The starting design is a 63-residue minibinder, modelled against a PAS domain-containing protein from an unclassified Sphingomonas.

Target: MADQVLTPADVANFVAVWQAWGASVDQFNAWMMGTATGGPNGDGRYPLTNRGGQVVLVMCPAKLATLVPTGQPFDWLFDCYSPREMVRVATGLSPLRAPRVLILSEIRASVIVADMSSAQTYGIRINVRVAGTSILSAPLRILPGQLSSKADGTPQPTISTPRIPDDALVSIDVEAEGSGARGLVVYLKGNYE

Starting design: SELNRLLNEYGDDIIIELEVEGDKAIIKVYPKDEESLKKIGKEESIFEVDLEIFVEVVKEELQ

Predicted starting complex, target first:
Amino acid sequence: MADQVLTPADVANFVAVWQAWGASVDQFNAWMMGTATGGPNGDGRYPLTNRGGQVVLVMCPAKLATLVPTGQPFDWLFDCYSPREMVRVATGLSPLRAPRVLILSEIRASVIVADMSSAQTYGIRINVRVAGTSILSAPLRILPGQLSSKADGTPQPTISTPRIPDDALVSIDVEAEGSGARGLVVYLKGNYE
Amino acid sequence: SELNRLLNEYGDDIIIELEVEGDKAIIKVYPKDEESLKKIGKEESIFEVDLEIFVEVVKEELQ
């Protein structure tokens, strides 16, 4: 059981202290630039010297990154129109950069006030662009009278490009606005790579 | 923090190990020998932080 949960500041201080402990610049550079399969034992652990002069093998950043849980689910929210704003045709709404590589499995949308257009026609059509290019083979829809793209009977689009690169710019387009809908939010769902 | 205290007060007497358990980075701190154990009075201290946070902070500090 842990004696303490560390904050980001505690981690930064820990790194700074270890850097100051008289380990050679070469040791820190080798550790920093190390690979997940490098080091004396091929396990991504590199020698660092603590203040007492003892050398220990420490996981390098690249090895640690491979141990960040992969395949964990994510939900990523894009606020396109507030509850007081009417949904309008627009491009480049809610531009955000991917915080890491994402593998999409589903895209959903919701409104607070339903589209009042004819049930026979069109509803709201939504596209998602990554680095300027659409990732959907067909638009995501919210049908007239419905609050959700997951409402019964709504066609679900195919995600043609499910992998979003790290730091890629992701934005939302509204291609058809319906009539009188308000409060659009788009959800990207999937797993981290 | 207790980690900072150990680093500052007993830096010459401790070994630090970094482990991973699930989604947590685990920092273990323990005396390097019996003499150090007598000075510190504790066989092991264990600290944890979310692995993703740990990796991000380490990368920033070592750029």

The binder's third strand pairs with the target's N-terminal stretch through backbone hydrogen bonds, with binder I46 and E48 meeting target D3, Q4 and L6. Binder L3, L7, I14 and I16 cover a hydrophobic patch around target F14 and W21. The binder's last helix, from L51 to L62, lies across target V11, V15, M32 and L64 to V68. Every structure here is a computed model, and every binding outcome is a prediction drawn from those models.

Each candidate is built on and compared with the reference, the best design up to that point. Mutations always refer to the binder.

## Candidate 1: N4H/L18V/L62M

As long as N4H/L18V/L62M is included, the binder is predicted to fall far short of the reference. In the reference, N4 hydrogen-bonds to target N13, L18 touches target V58 and L64, and L62 rests on target V15, W31 and M32. The variant cannot be placed reliably, so its contacts are unknown, and no single mutation can be blamed.

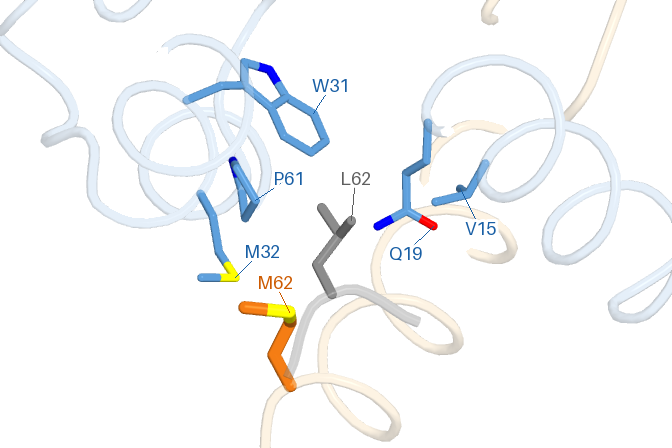
L62M laid onto the reference pose near target V15, W31 and M32, with the old side chain gray, the new one orange and target residues blue. Each close-up shows one of several predicted models, with close polar atoms joined by dashes; the text goes by what most predictions agree on, which may be fewer bonds.

## Candidate 2: E2K/L51F/L62N

E2K/L51F/L62N likely makes the design a much looser binder, and it yields no dependable complex. E2K reverses a charge beside target Q4, L51F adds bulk against target L67 and V68, and L62N puts a polar amide on a hydrophobic surface. Their effects cannot be separated.

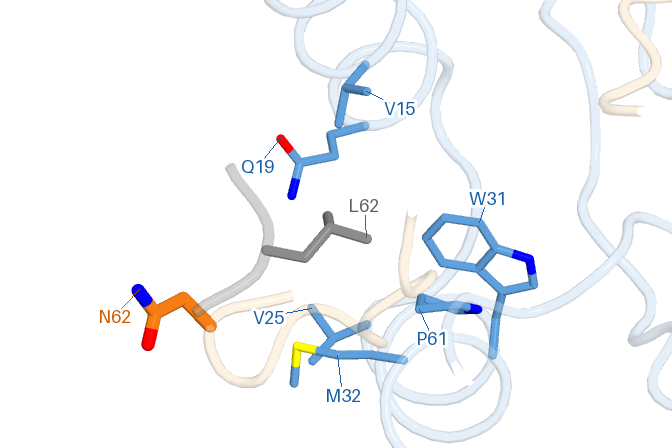
L62N laid onto the reference pose near target V15, W31 and M32.

## Candidate 3: E2D

When introduced into this binder, E2D has essentially no predicted effect on binding. The hydrogen bond to target Q4 comes from the binder's backbone, so the shorter acid keeps it.

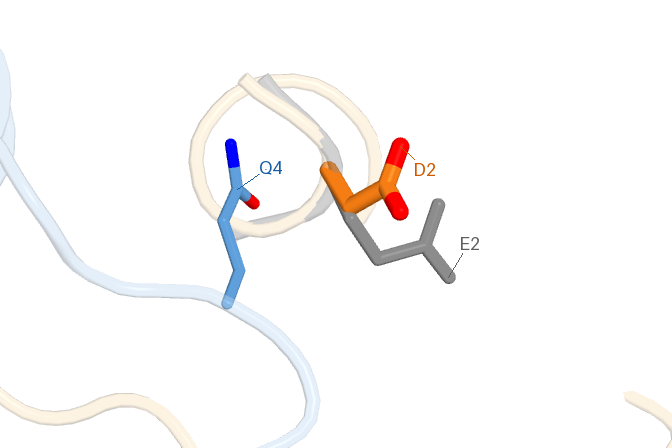
E2D beside target Q4.

## Candidate 4: V55L

On this prediction, V55L would leave binding about the same. The longer side chain keeps target A65 and trades target L64 for P61, while a few nearby contacts shift or drop out. There seems to be room for leucine, but no net benefit.

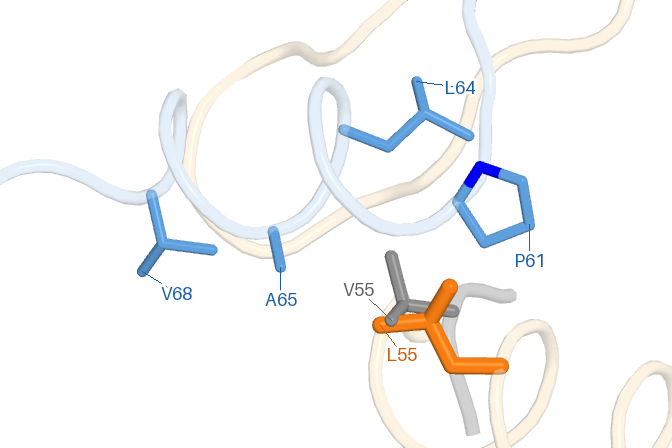
V55L among target P61, L64, A65 and V68.

## Candidate 5: E44K

Predicted engagement of the target by the E44K variant persists largely unchanged. This loop residue only grazes target D3 as either glutamate or lysine, which probably explains why reversing its charge matters so little.

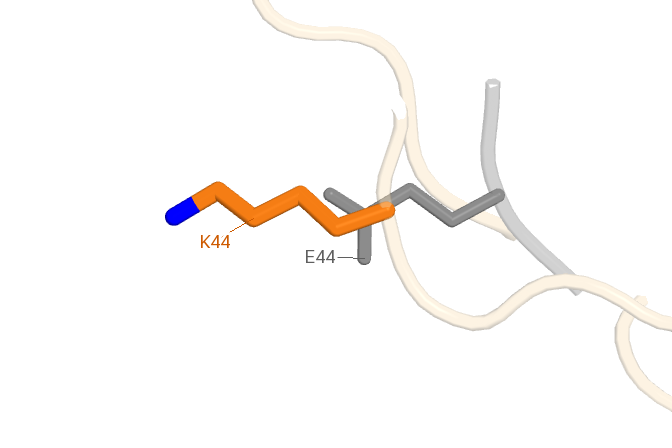
E44K, with no target residue near enough to be drawn.

## Candidate 6: I46M/E48D/L62E

With I46M/E48D/L62E included, the binder is expected to underperform the reference badly, and its placement is uncertain. I46 and E48 belong to the strand that pairs with the target, and aspartate generally suits strands poorly. L62E brings a charge to the hydrophobic surface at target V15 and M32. Either change could hurt, but none of the mutations is isolated.

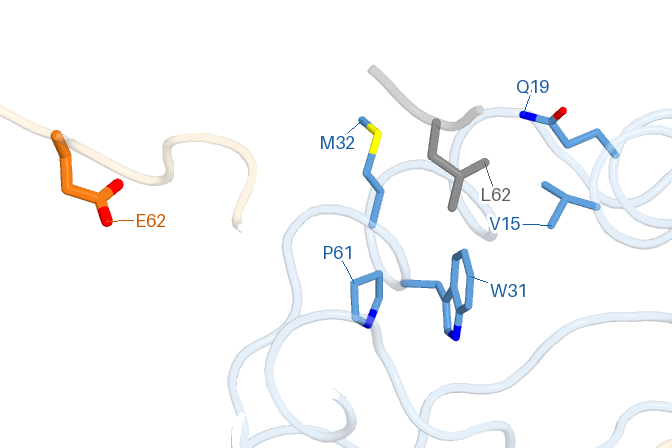
L62E laid onto the reference pose near target V15, W31 and M32.

## Candidate 7: E48I

E48I likely makes the binder neither tighter nor looser. Isoleucine touches target A2 and V5 as glutamate does and preserves the backbone pairing with target Q4 and L6. That pairing appears to matter more than the charge at this position.

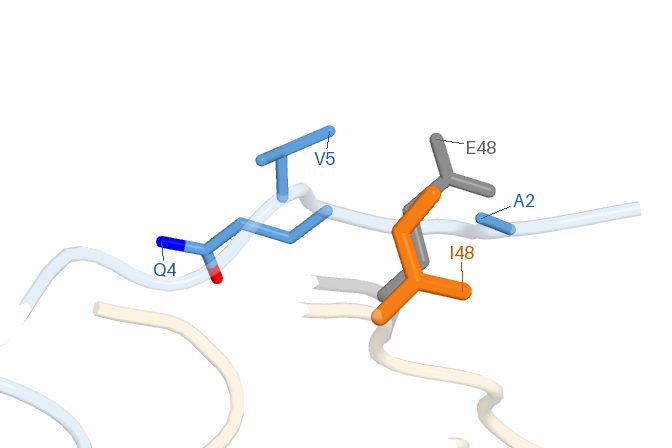
E48I beside target A2, Q4 and V5.

## Candidate 8: N4Y

Introducing N4Y impairs predicted binding. Asparagine hydrogen-bonds to target N13, whereas the tyrosine variant has no trustworthy pose. The large ring may fit poorly where a small amide finds a partner.

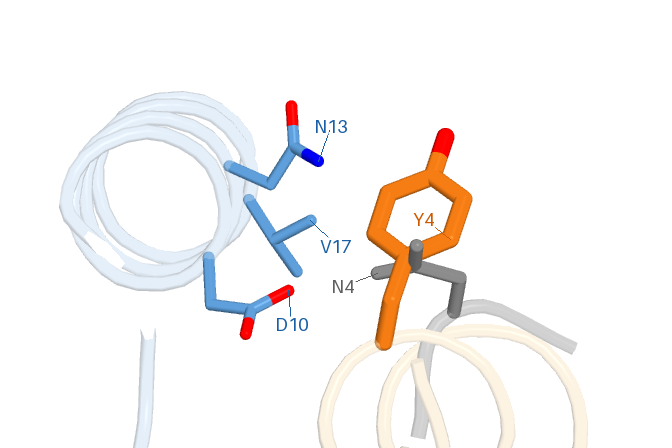
N4Y near target D10, N13 and V17.

## Candidate 9: E2R

On this prediction, E2R would make binding stronger, and it becomes the reference. The backbone hydrogen bond to target Q4 remains. Elsewhere, the backbone of binder I16 gains a hydrogen bond to target N50, and binder V58 reaches target P61. A positive charge near target D3 may help, since the acid-for-acid E2D is neutral, but this model shows no new contact for the arginine itself.

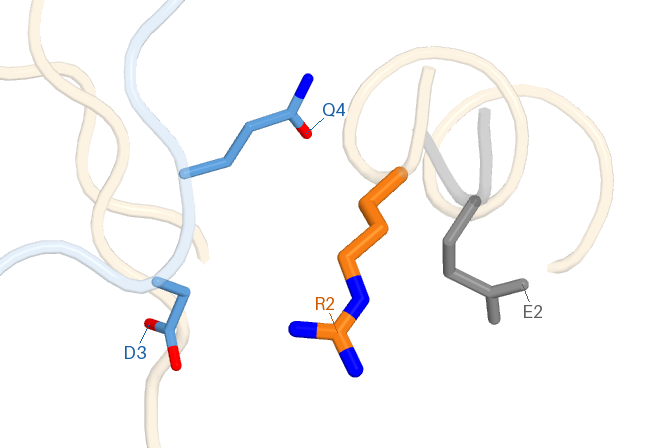
E2R beside target D3 and Q4.

## Candidate 10: I46L

Modelled engagement by the I46L variant stays about level. Leucine gives up the contact with target A2, but its backbone pairs with target Q4 as well as D3. Elsewhere, new hydrogen bonds around target N50 to G52 come with losses that include binder E19's salt bridge to target R45. The reference keeps I46.

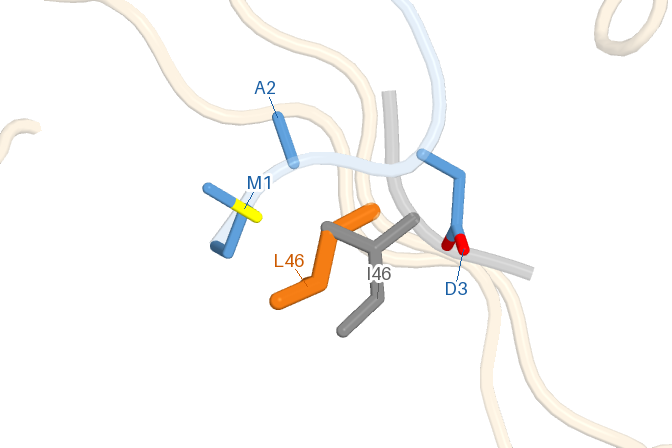
I46L beside target M1, A2 and D3.

## Candidate 11: L62F

As long as L62F is included, the binder is predicted to outbind the reference, and the mutation is carried forward with E2R. In the E2R model, leucine touches target F28 and M32. Phenylalanine keeps M32 and spreads onto target A12, V15 and A16, while binder V58 and Q63 also reach M32. The ring plausibly covers this hydrophobic surface more fully.

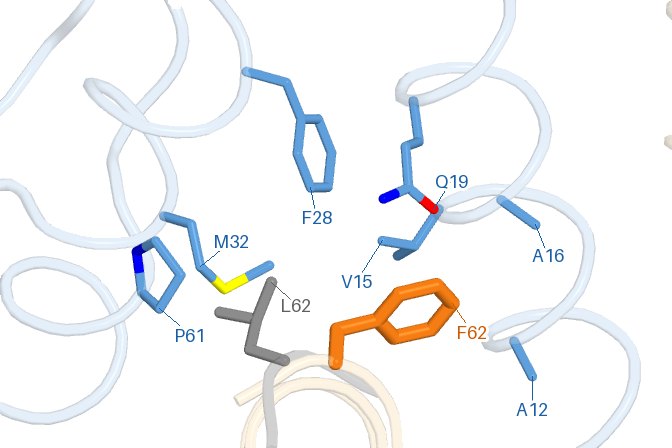
L62F among target A12, V15, A16, F28 and M32.

## Candidate 12: V55A

V55A likely makes the design a far looser binder. Valine sits against target L64, A65 and V68, and with alanine the complex is no longer modelled with confidence. Since leucine is tolerated here, alanine is probably too small to fill the space.

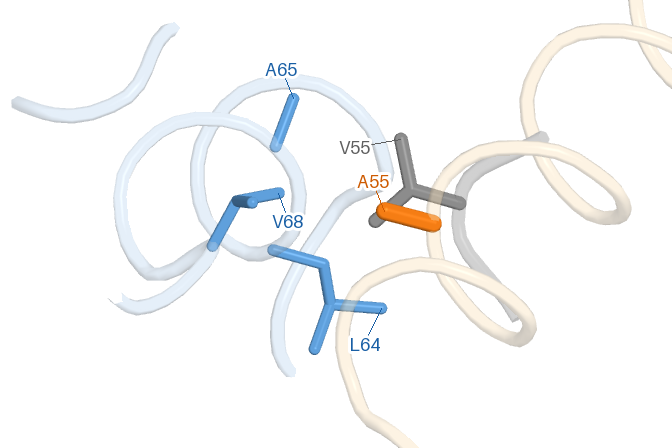
V55A facing target L64, A65 and V68.

## Candidate 13: I46E

When introduced into this binder, I46E weakens predicted binding. Glutamate keeps the contact with target A2 and the backbone bonds to target D3, and even adds pairing with target Q4, so local contacts do not explain the drop. Repulsion from D3 is possible, as uncharged leucine is tolerated. Farther away, binder F62 loses target A12 and binder Q63 loses target M32.

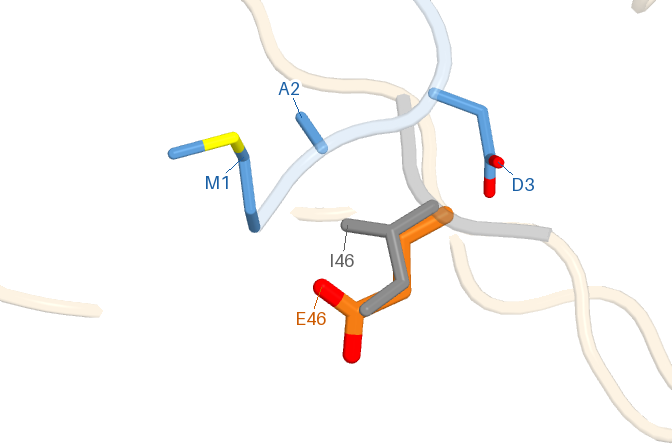
I46E beside target M1, A2 and D3.

## Candidate 14: K42H

On this prediction, K42H would make little difference to binding. Lysine forms a salt bridge with target D3, while histidine makes no lasting contact. Binder R2 takes up a salt bridge with D3, which may compensate. The reference keeps K42.

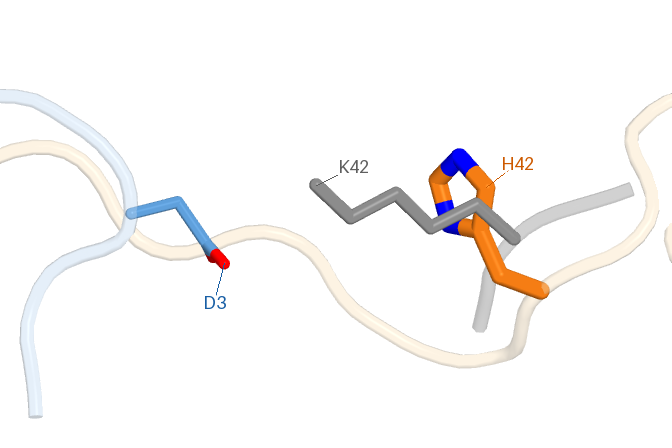
K42H near target D3.

## Candidate 15: R2N/L51F/E52W

Predicted engagement by the R2N/L51F/E52W variant wanes sharply. In the current reference, R2 hydrogen-bonds to the backbone of target D3 and, through its own backbone, to target Q4, but asparagine only brushes Q4. L51 touches target L64, L67 and V68, of which phenylalanine retains just L64. Tryptophan at 52 loses glutamate's contact with target V68. All three positions give something up, so the blame cannot be assigned.

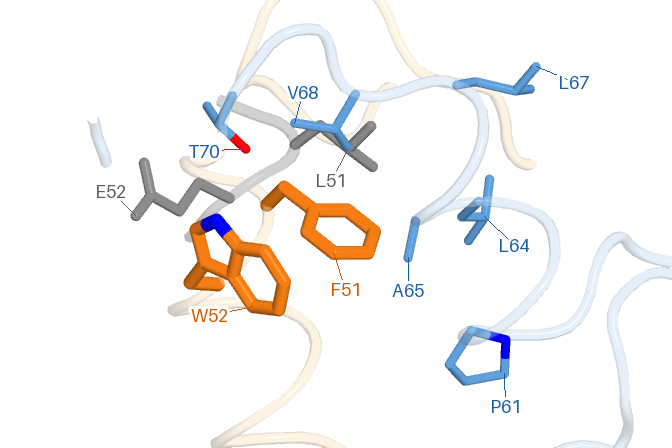
L51F and E52W near target L64, L67 and V68.

## Candidate 16: L51Y

With L51Y included, the binder is expected to trail the reference by a wide margin. Tyrosine keeps target L64 and V68 but exchanges target L67 for A65. Binder E52 also loses target V68, and binder F54 loses target L64. The ring probably fits this site poorly and disturbs its neighbours, which would agree with the poor predictions for both candidates containing L51F.

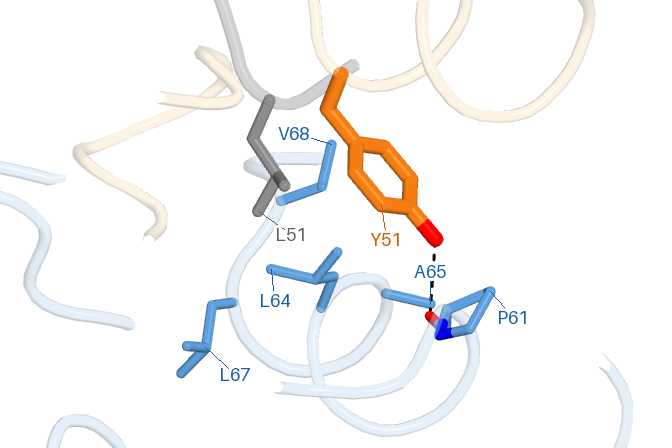
L51Y among target L64, A65, L67 and V68.

## Candidate 17: V58E

V58E likely loosens binding greatly, and no reliable complex emerges. Binder V58 lies against target M32 and P61. Glutamate would put a charge between nonpolar side chains, where shedding its water is probably costly.

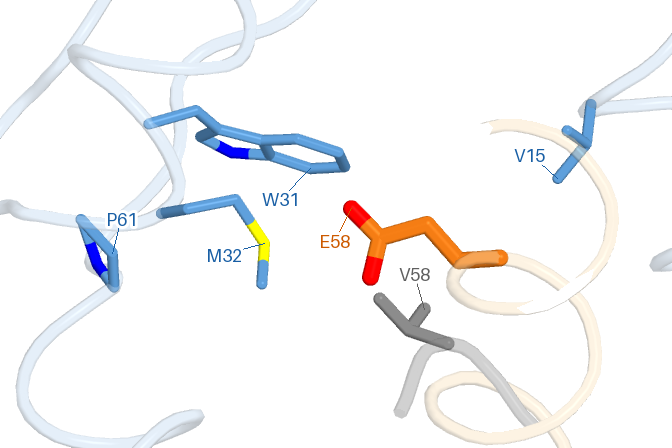
V58E near target V15, W31, M32 and P61.

## Candidate 18: I16V/E21D/E61M

When introduced into this binder, I16V/E21D/E61M improves predicted binding and becomes the reference. Valine at 16 loses target W18 but keeps target F14 and W21 and the backbone bond to target N50. Position 21 has no persistent target contact with either acid. E61 only skims target A12, whereas methionine lies across target A12, V15 and A16, and binder F62 shifts from A12 and A16 toward target Q19 and F28. This added hydrophobic coverage is a plausible cause, though no variant tests E61M alone.

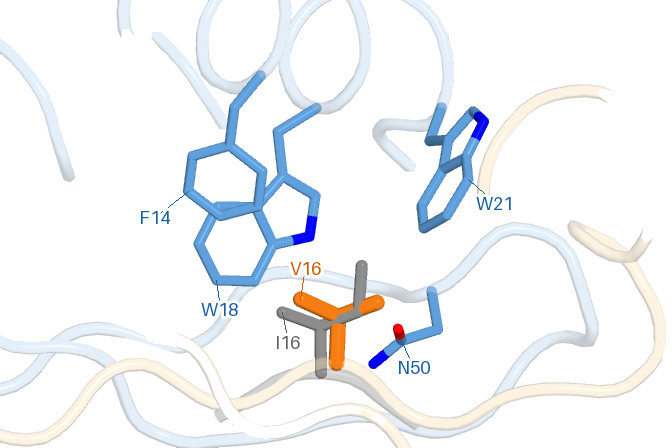
I16V beside target F14, W18, W21 and N50.

## The final design

The best design overall is candidate 18, which carries E2R/I16V/E21D/E61M/L62F. It is predicted to bind far better than the start, with a confidently modelled interface.

Final design: SRLNRLLNEYGDDIIVELEVDGDKAIIKVYPKDEESLKKIGKEESIFEVDLEIFVEVVKEMFQ

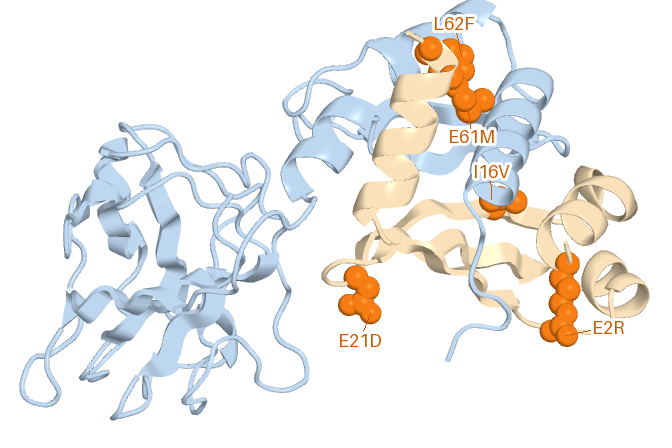
The whole final complex, with the target pale blue, the binder pale orange and side chains that differ from the start as orange spheres.

## What this target wants

The predictions favor a hydrophobic face on the binder's last helix, with side chains sized to each site. That means leucine at 51 against target L64, L67 and V68, valine or leucine at 55, valine at 58 against target M32 and P61, and phenylalanine at 62 over target V15 and M32. Methionine at 61 looks useful, though it is only tested with other mutations. The models also keep binder L3, L7, V16 and F54 against target F14, and binder D12 paired with target R51, but none of these is tested individually.

At the target's N-terminus, the predictions favor intact backbone pairing through binder positions 46 and 48, with isoleucine or leucine at 46 and either glutamate or isoleucine at 48. They prefer arginine to an acid at 2, and asparagine at 4 opposite target N13. Binder loop positions 42 and 44 tolerate the changes tried.

The predictions argue against tyrosine, and probably phenylalanine, at binder position 51, alanine at 55, glutamate at 46 or 58, and tyrosine at 4.